The target, a GNAT family acetyltransferase from Micromonosporaceae, poses a mixed chemical problem. The site joins a strand, whose backbone offers hydrogen bonds, to a helix where hydrophobic side chains lie among polar and charged ones. A 66-residue minibinder has to negotiate both.

Target sequence: MLIQSRPSTDPELVALVTAQQRELREADGGLDGQVTVVRDDARYLVCVVDGRAVACGGLQALGDGVGEIKRMYVRPAHRGRGIARQLLLALEEFARAAGHRVLRLETGTYLPAAIGLYASAGYDRIPVYGEYVDNPYSVCFEKSLTVPA

Starting binder: LDEPVLISIEQIDPRGEVSYVFVVADTEEELERTIEKYLAEEEMDVVRIKVLDVNGRLLRRAERIR

Predicted starting complex, target first:
């Protein structure tokens, strides 16, 4: 499996993010036409298996040596194979290279597989932060990157 | 290998631009072949290779340019 950087305009990345957002809306009770745009201010990794883009994740700077993981998604047919964990490890190395000392992320209380992933990967639950403080369904995590791999 | 490993490959191009490639290897044969492939690359110099287990534990470290 190859994990590589993709521009925010990459059609395969956009398709993955679109699929993720549709799945999140269905899990959150199905909602309106709020389309989450792939952000230009974030850097993205894509997992490629057999020439197919099957997973993505983004890294955004929050400032002060803190990075945020966004847009974590694995296509349903490729789940349960450890792809998300490998992508998370790659994002952590990517964040270290960018000079981040801490990684943060948000997920939903209704996403137990995501919660389990981050907990098992050494992320600690923290109080909700930033844009998430008014969302009762948000679960936030953080991990220190100051310990070398 | 009992579990897949993540190979982190830090490279530098002739202009001094640093880039990263990540490869997941399922076997020791894939791991060794991947390392050889990137160390033999003529367009990019390898600065560092890390091999990590599923928990992010460093299994190997190699530096070509020191």
């Amino acid at each position: 499996m190859l994990i590589q950087s993709r521009p925010s305009t990459d059609p395969e990345l956009v398709a993955l993010v679109t699929a993720q957002q549709r799945e999140l809306r269905e899990a959150d009770g199905g909602l309106d036409g709020q389309v989450t745009v792939v952000r230009d201010d974030a850097r993205y990794l894509v997992c490629v298996v057999d020439g197919r883009a099957v997973a993505c994740g983004g890294l955004q700077a929050l400032g002060d040596g803190v990075g945020e993981i966004k847009r974590m998604y694995v296509r349903p047919a490729h789940r349960g194979r450890g792809i998300a964990r490998q992508l998370l490890l790659a994002l952590e190395e990517f964040a270290r290279a960018a000079g981040h000392r801490v990684l943060r992320l948000e997920t939903g209380t209704y996403l137990p597989a995501a919660i389990g992933l981050y907990a098992s990967a050494g992320y600690d639950r923290i109080p909700v932060y930033g844009e998430y403080v008014d969302n009762p369904y948000s679960v936030c995590f953080e991990k220190s990157l100051t310990v070398p791999a | 290998l009992d579990e897949p490993v993540l190979i982190s490959i830090e490279q530098i191009d002739p202009r001094g631009e640093v880039s990263y490639v990540f490869v997941v290897a399922d076997t020791e044969e894939e791991l060794e072949r991947t390392i050889e492939k990137y160390l033999a690359e003529e367009e990019m110099d390898v600065v560092r290779i890390k091999v990590l287990d599923v928990n992010g534990r460093l299994l190997r470290r190699a530096e070509r340019i020191r």

The binder's second strand pairs with the target's first, Phe22 with target Ile3 and Val24 with target Met1. Along the target helix, binder Leu6 touches Leu89 and Ala90, Tyr20 touches Ala97, and Lys50 and Leu52 meet Glu93.

All structures and outcomes are computed rather than measured, each effect coming from a comparison of predicted interfaces. Every swap is in the binder, and each mutant is compared with the parent sequence, the best design so far, which stays unless a mutant is said to replace it.

Problem: What happens with glutamate in place of Leu6, on the first strand, and alanine in place of loop residue Val54?

Solution: Predicted affinity is far lower. Glu6 hydrogen bonds to the target's Ala90 backbone but loses Leu89, while position 54 remains peripheral. A charge may suit this hydrophobic patch poorly, though the swaps cannot be separated.

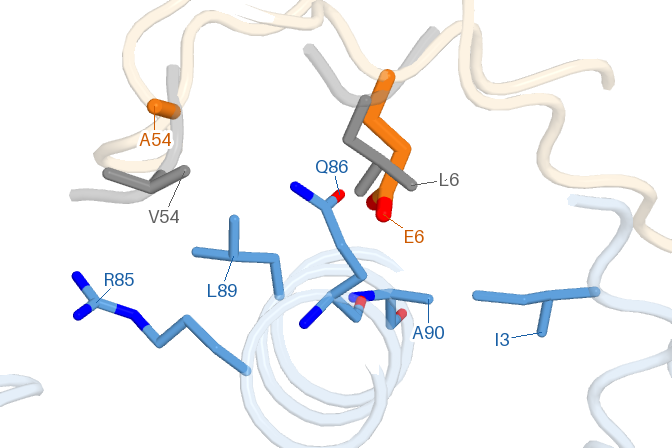
Glu6 and Ala54 near target Arg85, Leu89 and Ala90, with old side chains gray, new ones orange and target residues blue. Dashes in these pictures mark polar contacts in a single prediction; some don't hold up in repeat predictions, and the text doesn't count them.

Problem: What about aspartate in place of Tyr20 and tryptophan in place of Phe22?

Solution: Predicted affinity is higher, and this mutant becomes the parent sequence. The larger ring keeps target Ile3, Ala90 and Phe94 and reaches Leu45, though it leaves Glu93. Asp20 gives up target Ala97. Better hydrophobic filling could explain the gain, but neither swap is tested alone.

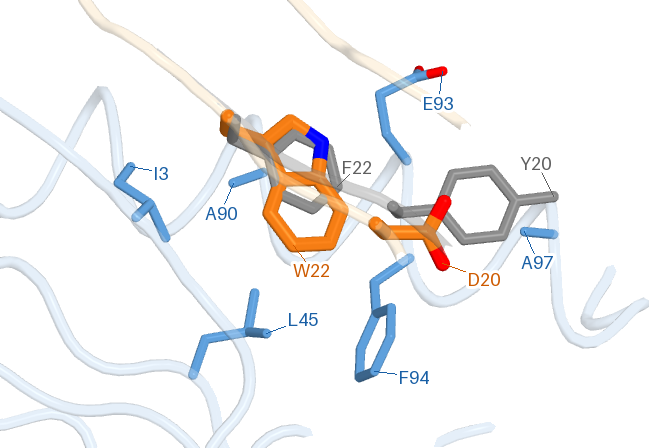
Asp20 and Trp22 with target Ile3, Leu45, Phe94 and Ala97.

Problem: How does methionine fare in place of Asp20?

Solution: Predicted affinity is higher again, so Met20 joins Trp22 in the parent sequence. Aspartate only grazes the target, whereas methionine lies against its Phe94 and Ala97, probably a better match for a flexible, nonpolar chain. Binder Val21 also gains target Leu2.

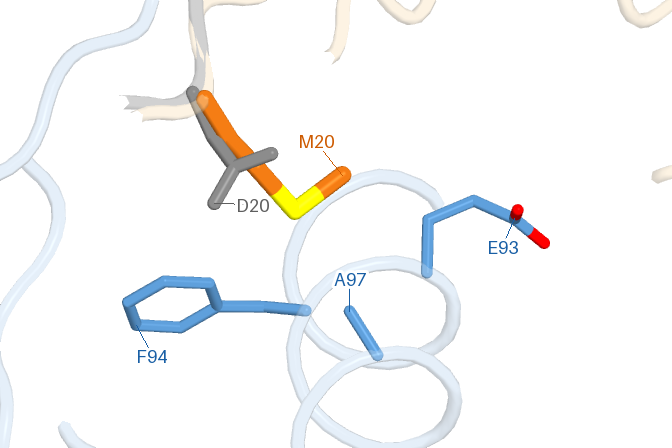
The swap to Met20 beside target Phe94 and Ala97.

Problem: What follows from tyrosine in place of Ser8, on the first strand, and alanine in place of Trp22?

Solution: The mutant has far lower predicted affinity. Ala22 keeps its backbone pairing and contact with target Ile3 but loses Leu45, Ala90, Glu93 and Phe94. Tyr8 reaches target Glu93 and Phe94, apparently too little to make up for the missing ring.

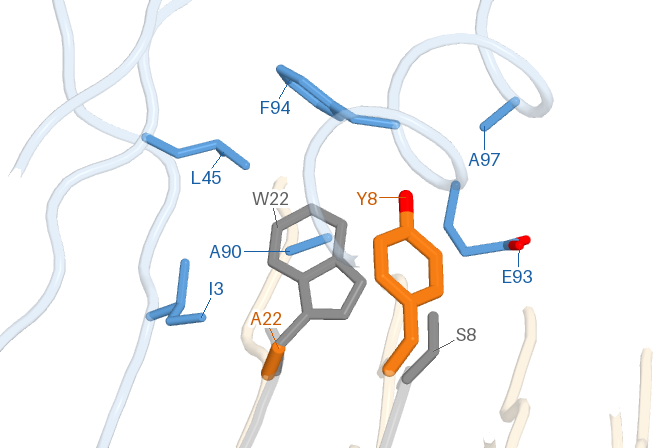
Tyr8 and Ala22 with target Ile3, Leu45, Glu93 and Phe94.

Problem: How does the site take tyrosine in place of Leu6 and phenylalanine in place of Val24?

Solution: Predicted affinity falls far lower. Tyr6 trades target Leu89 and Ala90 for a hydrogen bond to Gln86, which Phe24 no longer touches. The binder's loop also loses its hydrogen bonds to target Arg85, suggesting that the added bulk shifts the fit.

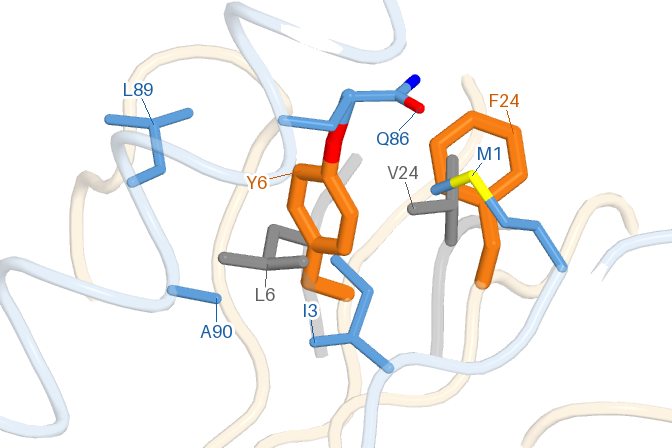
Tyr6 and Phe24 near target Met1, Gln86 and Leu89.

Problem: What does tyrosine do in place of Trp22?

Solution: It gives lower predicted affinity. Tyrosine touches the same target residues and adds a hydrogen bond to the Phe94 backbone, while binder Val21 loses target Leu2. Burying a hydroxyl here may cost more than the bond repays.

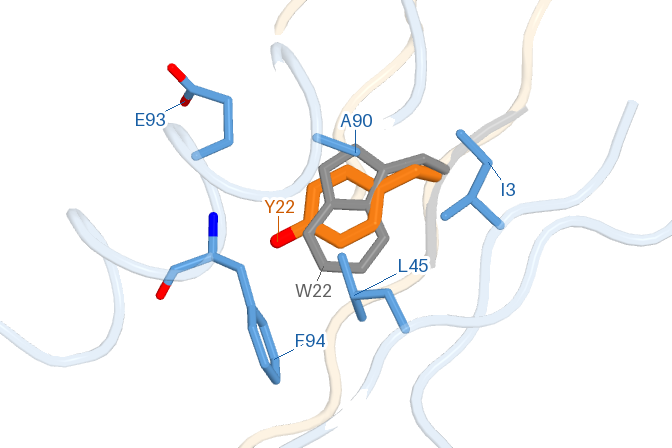
Tyr22 among target Ile3, Leu45, Ala90 and Phe94.

Problem: What about asparagine in place of Val24 and, on the third strand, arginine in place of Lys50?

Solution: Predicted affinity is lower. Asn24 keeps target Met1 and Gln86, and Arg50 keeps the salt bridge to target Glu93, but binder Met20 loses target Phe94. These contacts do not reveal which swap is responsible.

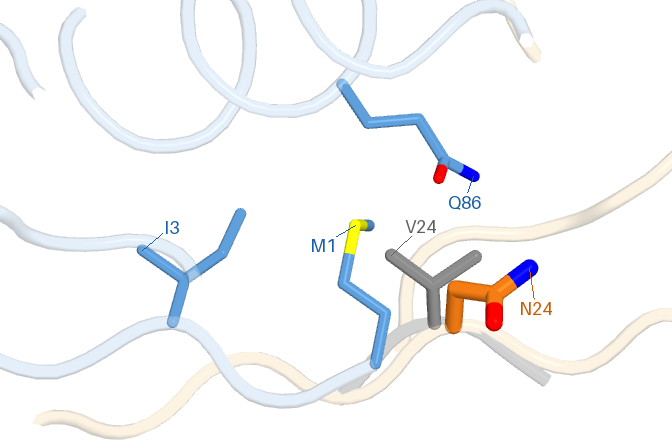
Asn24 beside target Met1, Ile3 and Gln86.

Problem: What results from phenylalanine in place of Trp22 and leucine in place of Val54?

Solution: Predicted affinity is about the same. Phe22 covers the same target residues as tryptophan, Leu45 included, and Leu54 keeps the backbone hydrogen bond to target Arg85. Either ring appears to serve, which fits the idea that tyrosine's drawback is its hydroxyl.

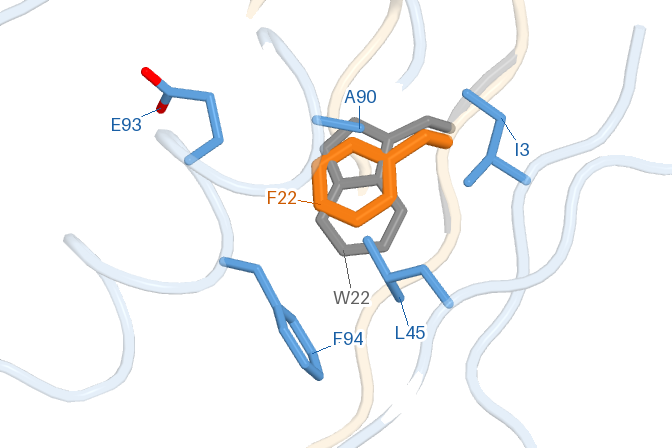
Phe22 among target Ile3, Leu45, Ala90 and Phe94.

Problem: What is the effect of isoleucine in place of Leu6 and alanine in place of Met20?

Solution: Far lower predicted affinity results. Ile6, branched nearer the backbone, keeps target Leu89 but exchanges Ala90 for Gln86. Ala20 seems too short to reach target Phe94 and Ala97. Either loss of hydrophobic contact could matter.

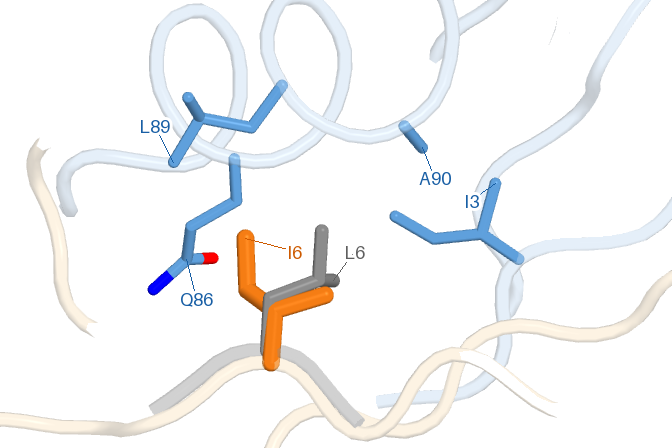
Ile6 near target Gln86, Leu89 and Ala90.

Problem: What comes of isoleucine in place of Leu52, on the third strand, and glutamine in place of loop residue Asp53?

Solution: Predicted affinity is far lower. Ile52 still touches target Glu93, and Gln53 gains a hydrogen bond to target Gln86. However, binder Leu6 loses target Ala90 and Met20 loses target Phe94 and Ala97, so the pair may displace the binder along the helix.

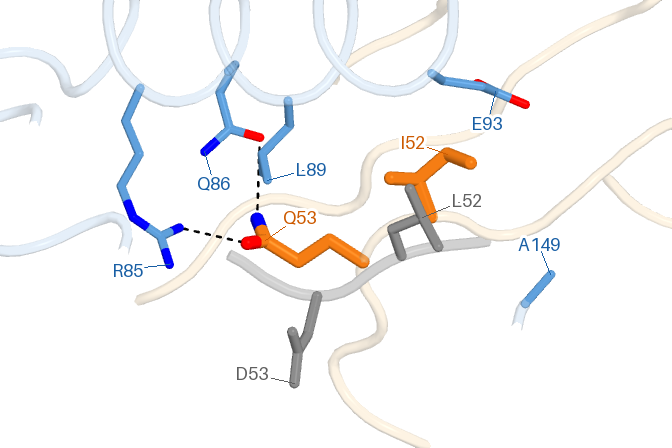
Ile52 and Gln53 near target Gln86, Leu89 and Glu93.

Problem: What does alanine do in place of Leu52?

Solution: This swap alone leaves predicted affinity far lower. Leucine rests against target Glu93, whose side chain has a nonpolar stem, while alanine makes no lasting contact. Binder Met20 and Val21 also lose contacts, so leucine may help seat the whole sheet.

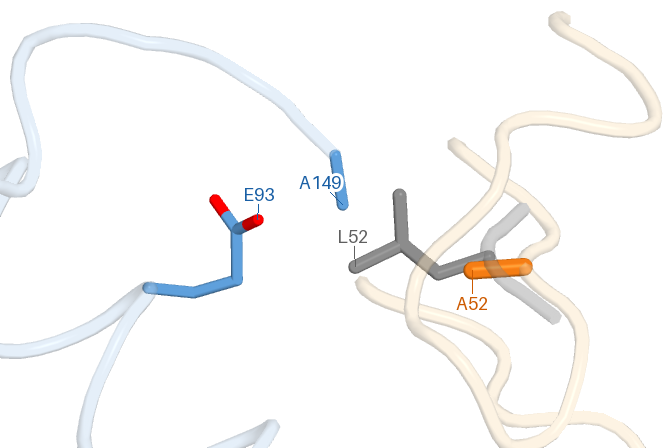
Ala52 with target Glu93 and Ala149.

Problem: How does aspartate fare in place of Val54?

Solution: Predicted affinity is essentially unchanged. The hydrogen bond to target Arg85 persists, and because it comes from the backbone, the side chain probably matters little.

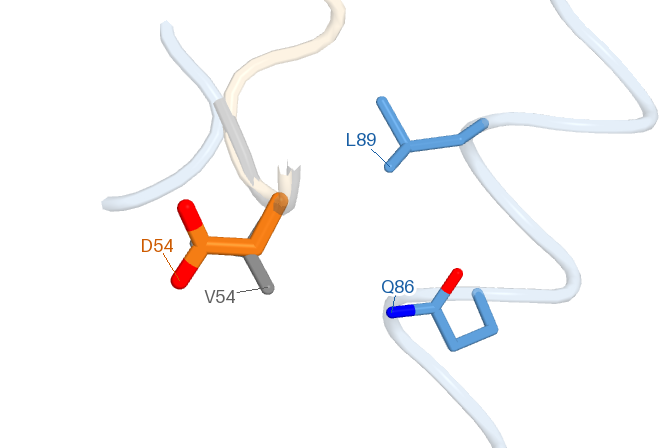
Asp54 near target Gln86 and Leu89.

Problem: What about arginine in place of Glu17, on the second strand?

Solution: Predicted affinity stays about level. Neither residue makes steady contact with the target, so the charge reversal presumably goes unfelt.

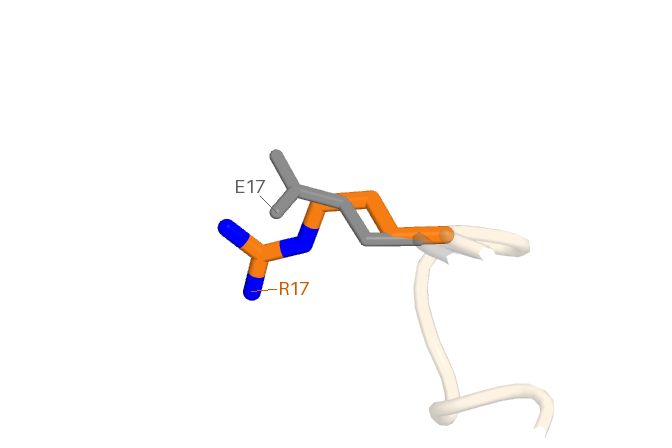
The swap to Arg17, with no target residue close enough to draw.

Problem: What happens with leucine in place of Glu10, on the first strand?

Solution: Predicted affinity is lower. Glutamate only brushes target Ala97, and leucine finds no steady partner. Binder Met20 gains target Glu93 while Val21 loses target Leu2, small shifts that leave the result unexplained.

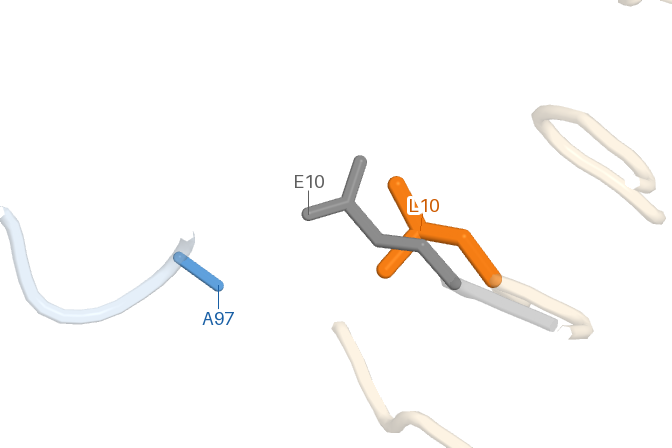
Leu10 with target Ala97.

Problem: What does isoleucine do in place of Val23?

Solution: It leaves predicted affinity much as it is. Both residues suit a strand and only skim target Met1 and Leu2, so the extra carbon seems to add nothing.

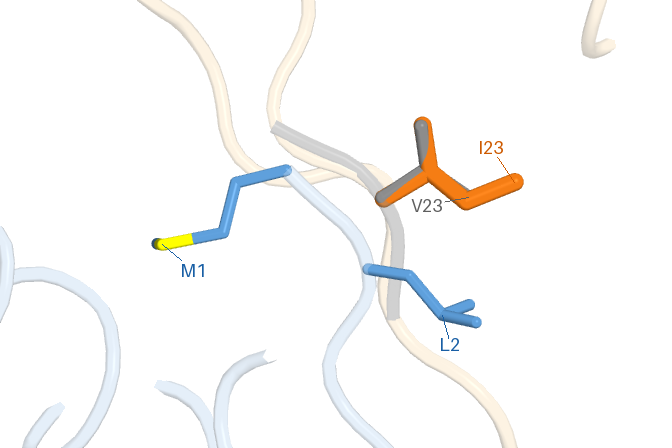
Ile23 beside target Met1 and Leu2.

Problem: What follows from tyrosine in place of Met20 and threonine in place of Val54?

Solution: The mutant's predicted affinity is lower. Tyr20 still touches target Phe94 and Ala97, and Thr54 still bonds to target Arg85, but binder Val21 loses target Leu2. Since position 54 tolerates aspartate, the rigid ring is the likelier cause, though this is unproven.

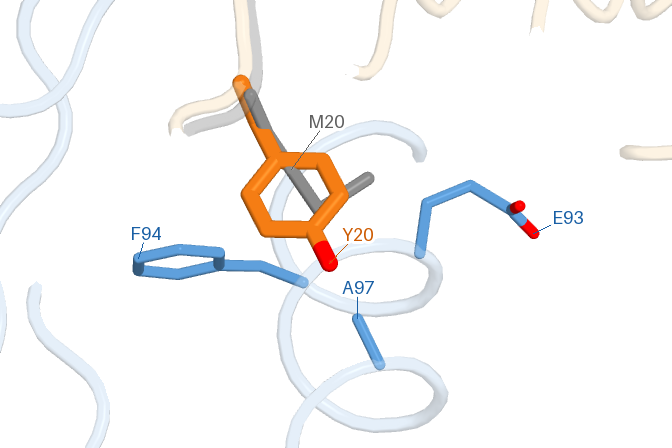
Tyr20 beside target Glu93, Phe94 and Ala97.

Problem: What about isoleucine in place of both Val24 and Lys50?

Solution: Predicted affinity is far lower. Ile24 keeps its contacts and adds target Ile3, but uncharged Ile50 cannot form the salt bridge to target Glu93. That loss is a plausible cause, although crowding at position 24 remains possible.

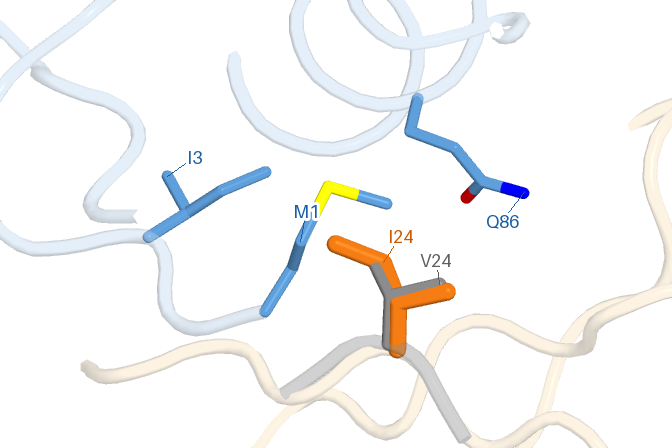
Ile24 beside target Met1, Ile3 and Gln86.

Problem: How does the binder fare with tyrosine in place of Trp22 and arginine in place of Leu52?

Solution: Predicted affinity drops far lower. Tyr22 again bonds to the target's Phe94 backbone. Arg52 forms a salt bridge with target Glu93, but Lys50 loses its own, and the new charge sits near target Arg96. Tyrosine alone costs less, so arginine likely adds to the loss through competition and repulsion.

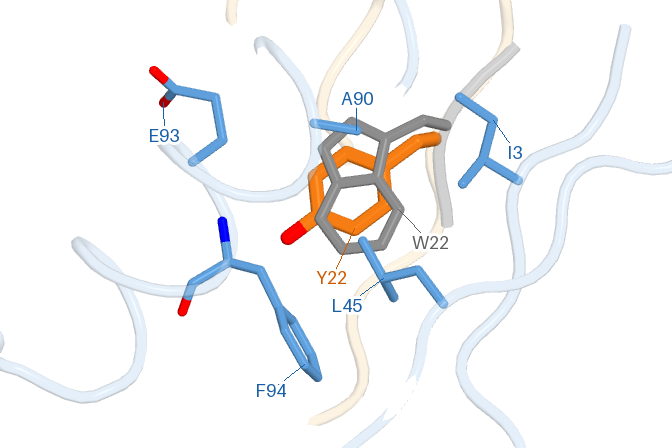
Tyr22 among target Ile3, Leu45, Glu93 and Phe94.

The best design overall carries methionine in place of Tyr20 and tryptophan in place of Phe22. Its predicted affinity is far higher than the starting binder's, and its interface is modelled with confidence.

Final binder: LDEPVLISIEQIDPRGEVSMVWVVADTEEELERTIEKYLAEEEMDVVRIKVLDVNGRLLRRAERIR

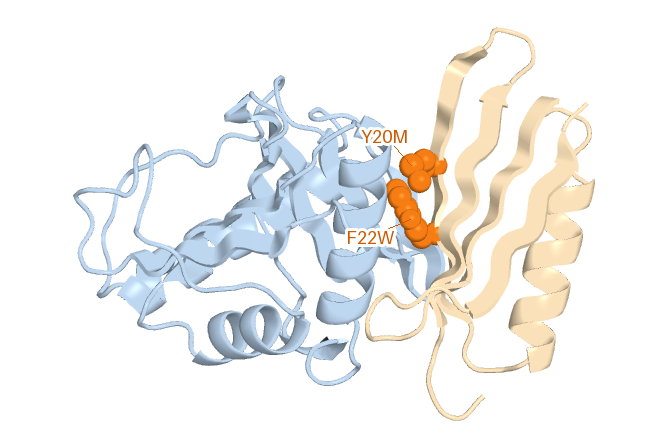
The whole final complex, target pale blue and binder pale orange, with side chains that differ from the start as orange spheres.

For this target, the predictions favor a binder strand that pairs with target Met1 and Ile3 and lays nonpolar side chains against the helix. Binder position 22 suits tryptophan, or apparently phenylalanine, among target Ile3, Leu45, Ala90 and Phe94. Position 20 suits methionine against target Phe94 and Ala97. Leucine at 52 supports the contact with target Glu93, and lysine at 50 supplies its salt bridge. Leu6 and Val24 are also worth keeping, though the evidence for them and for Lys50 comes only from paired swaps. Binder positions 17, 23 and 54 tolerate some change.

The predictions disfavor tyrosine at 22, aspartate at 20, leucine at 10, shortening the main hydrophobic side chains, and probably a positive charge at 52. In these mutants, a new hydrogen bond does not make up for lost hydrophobic contact.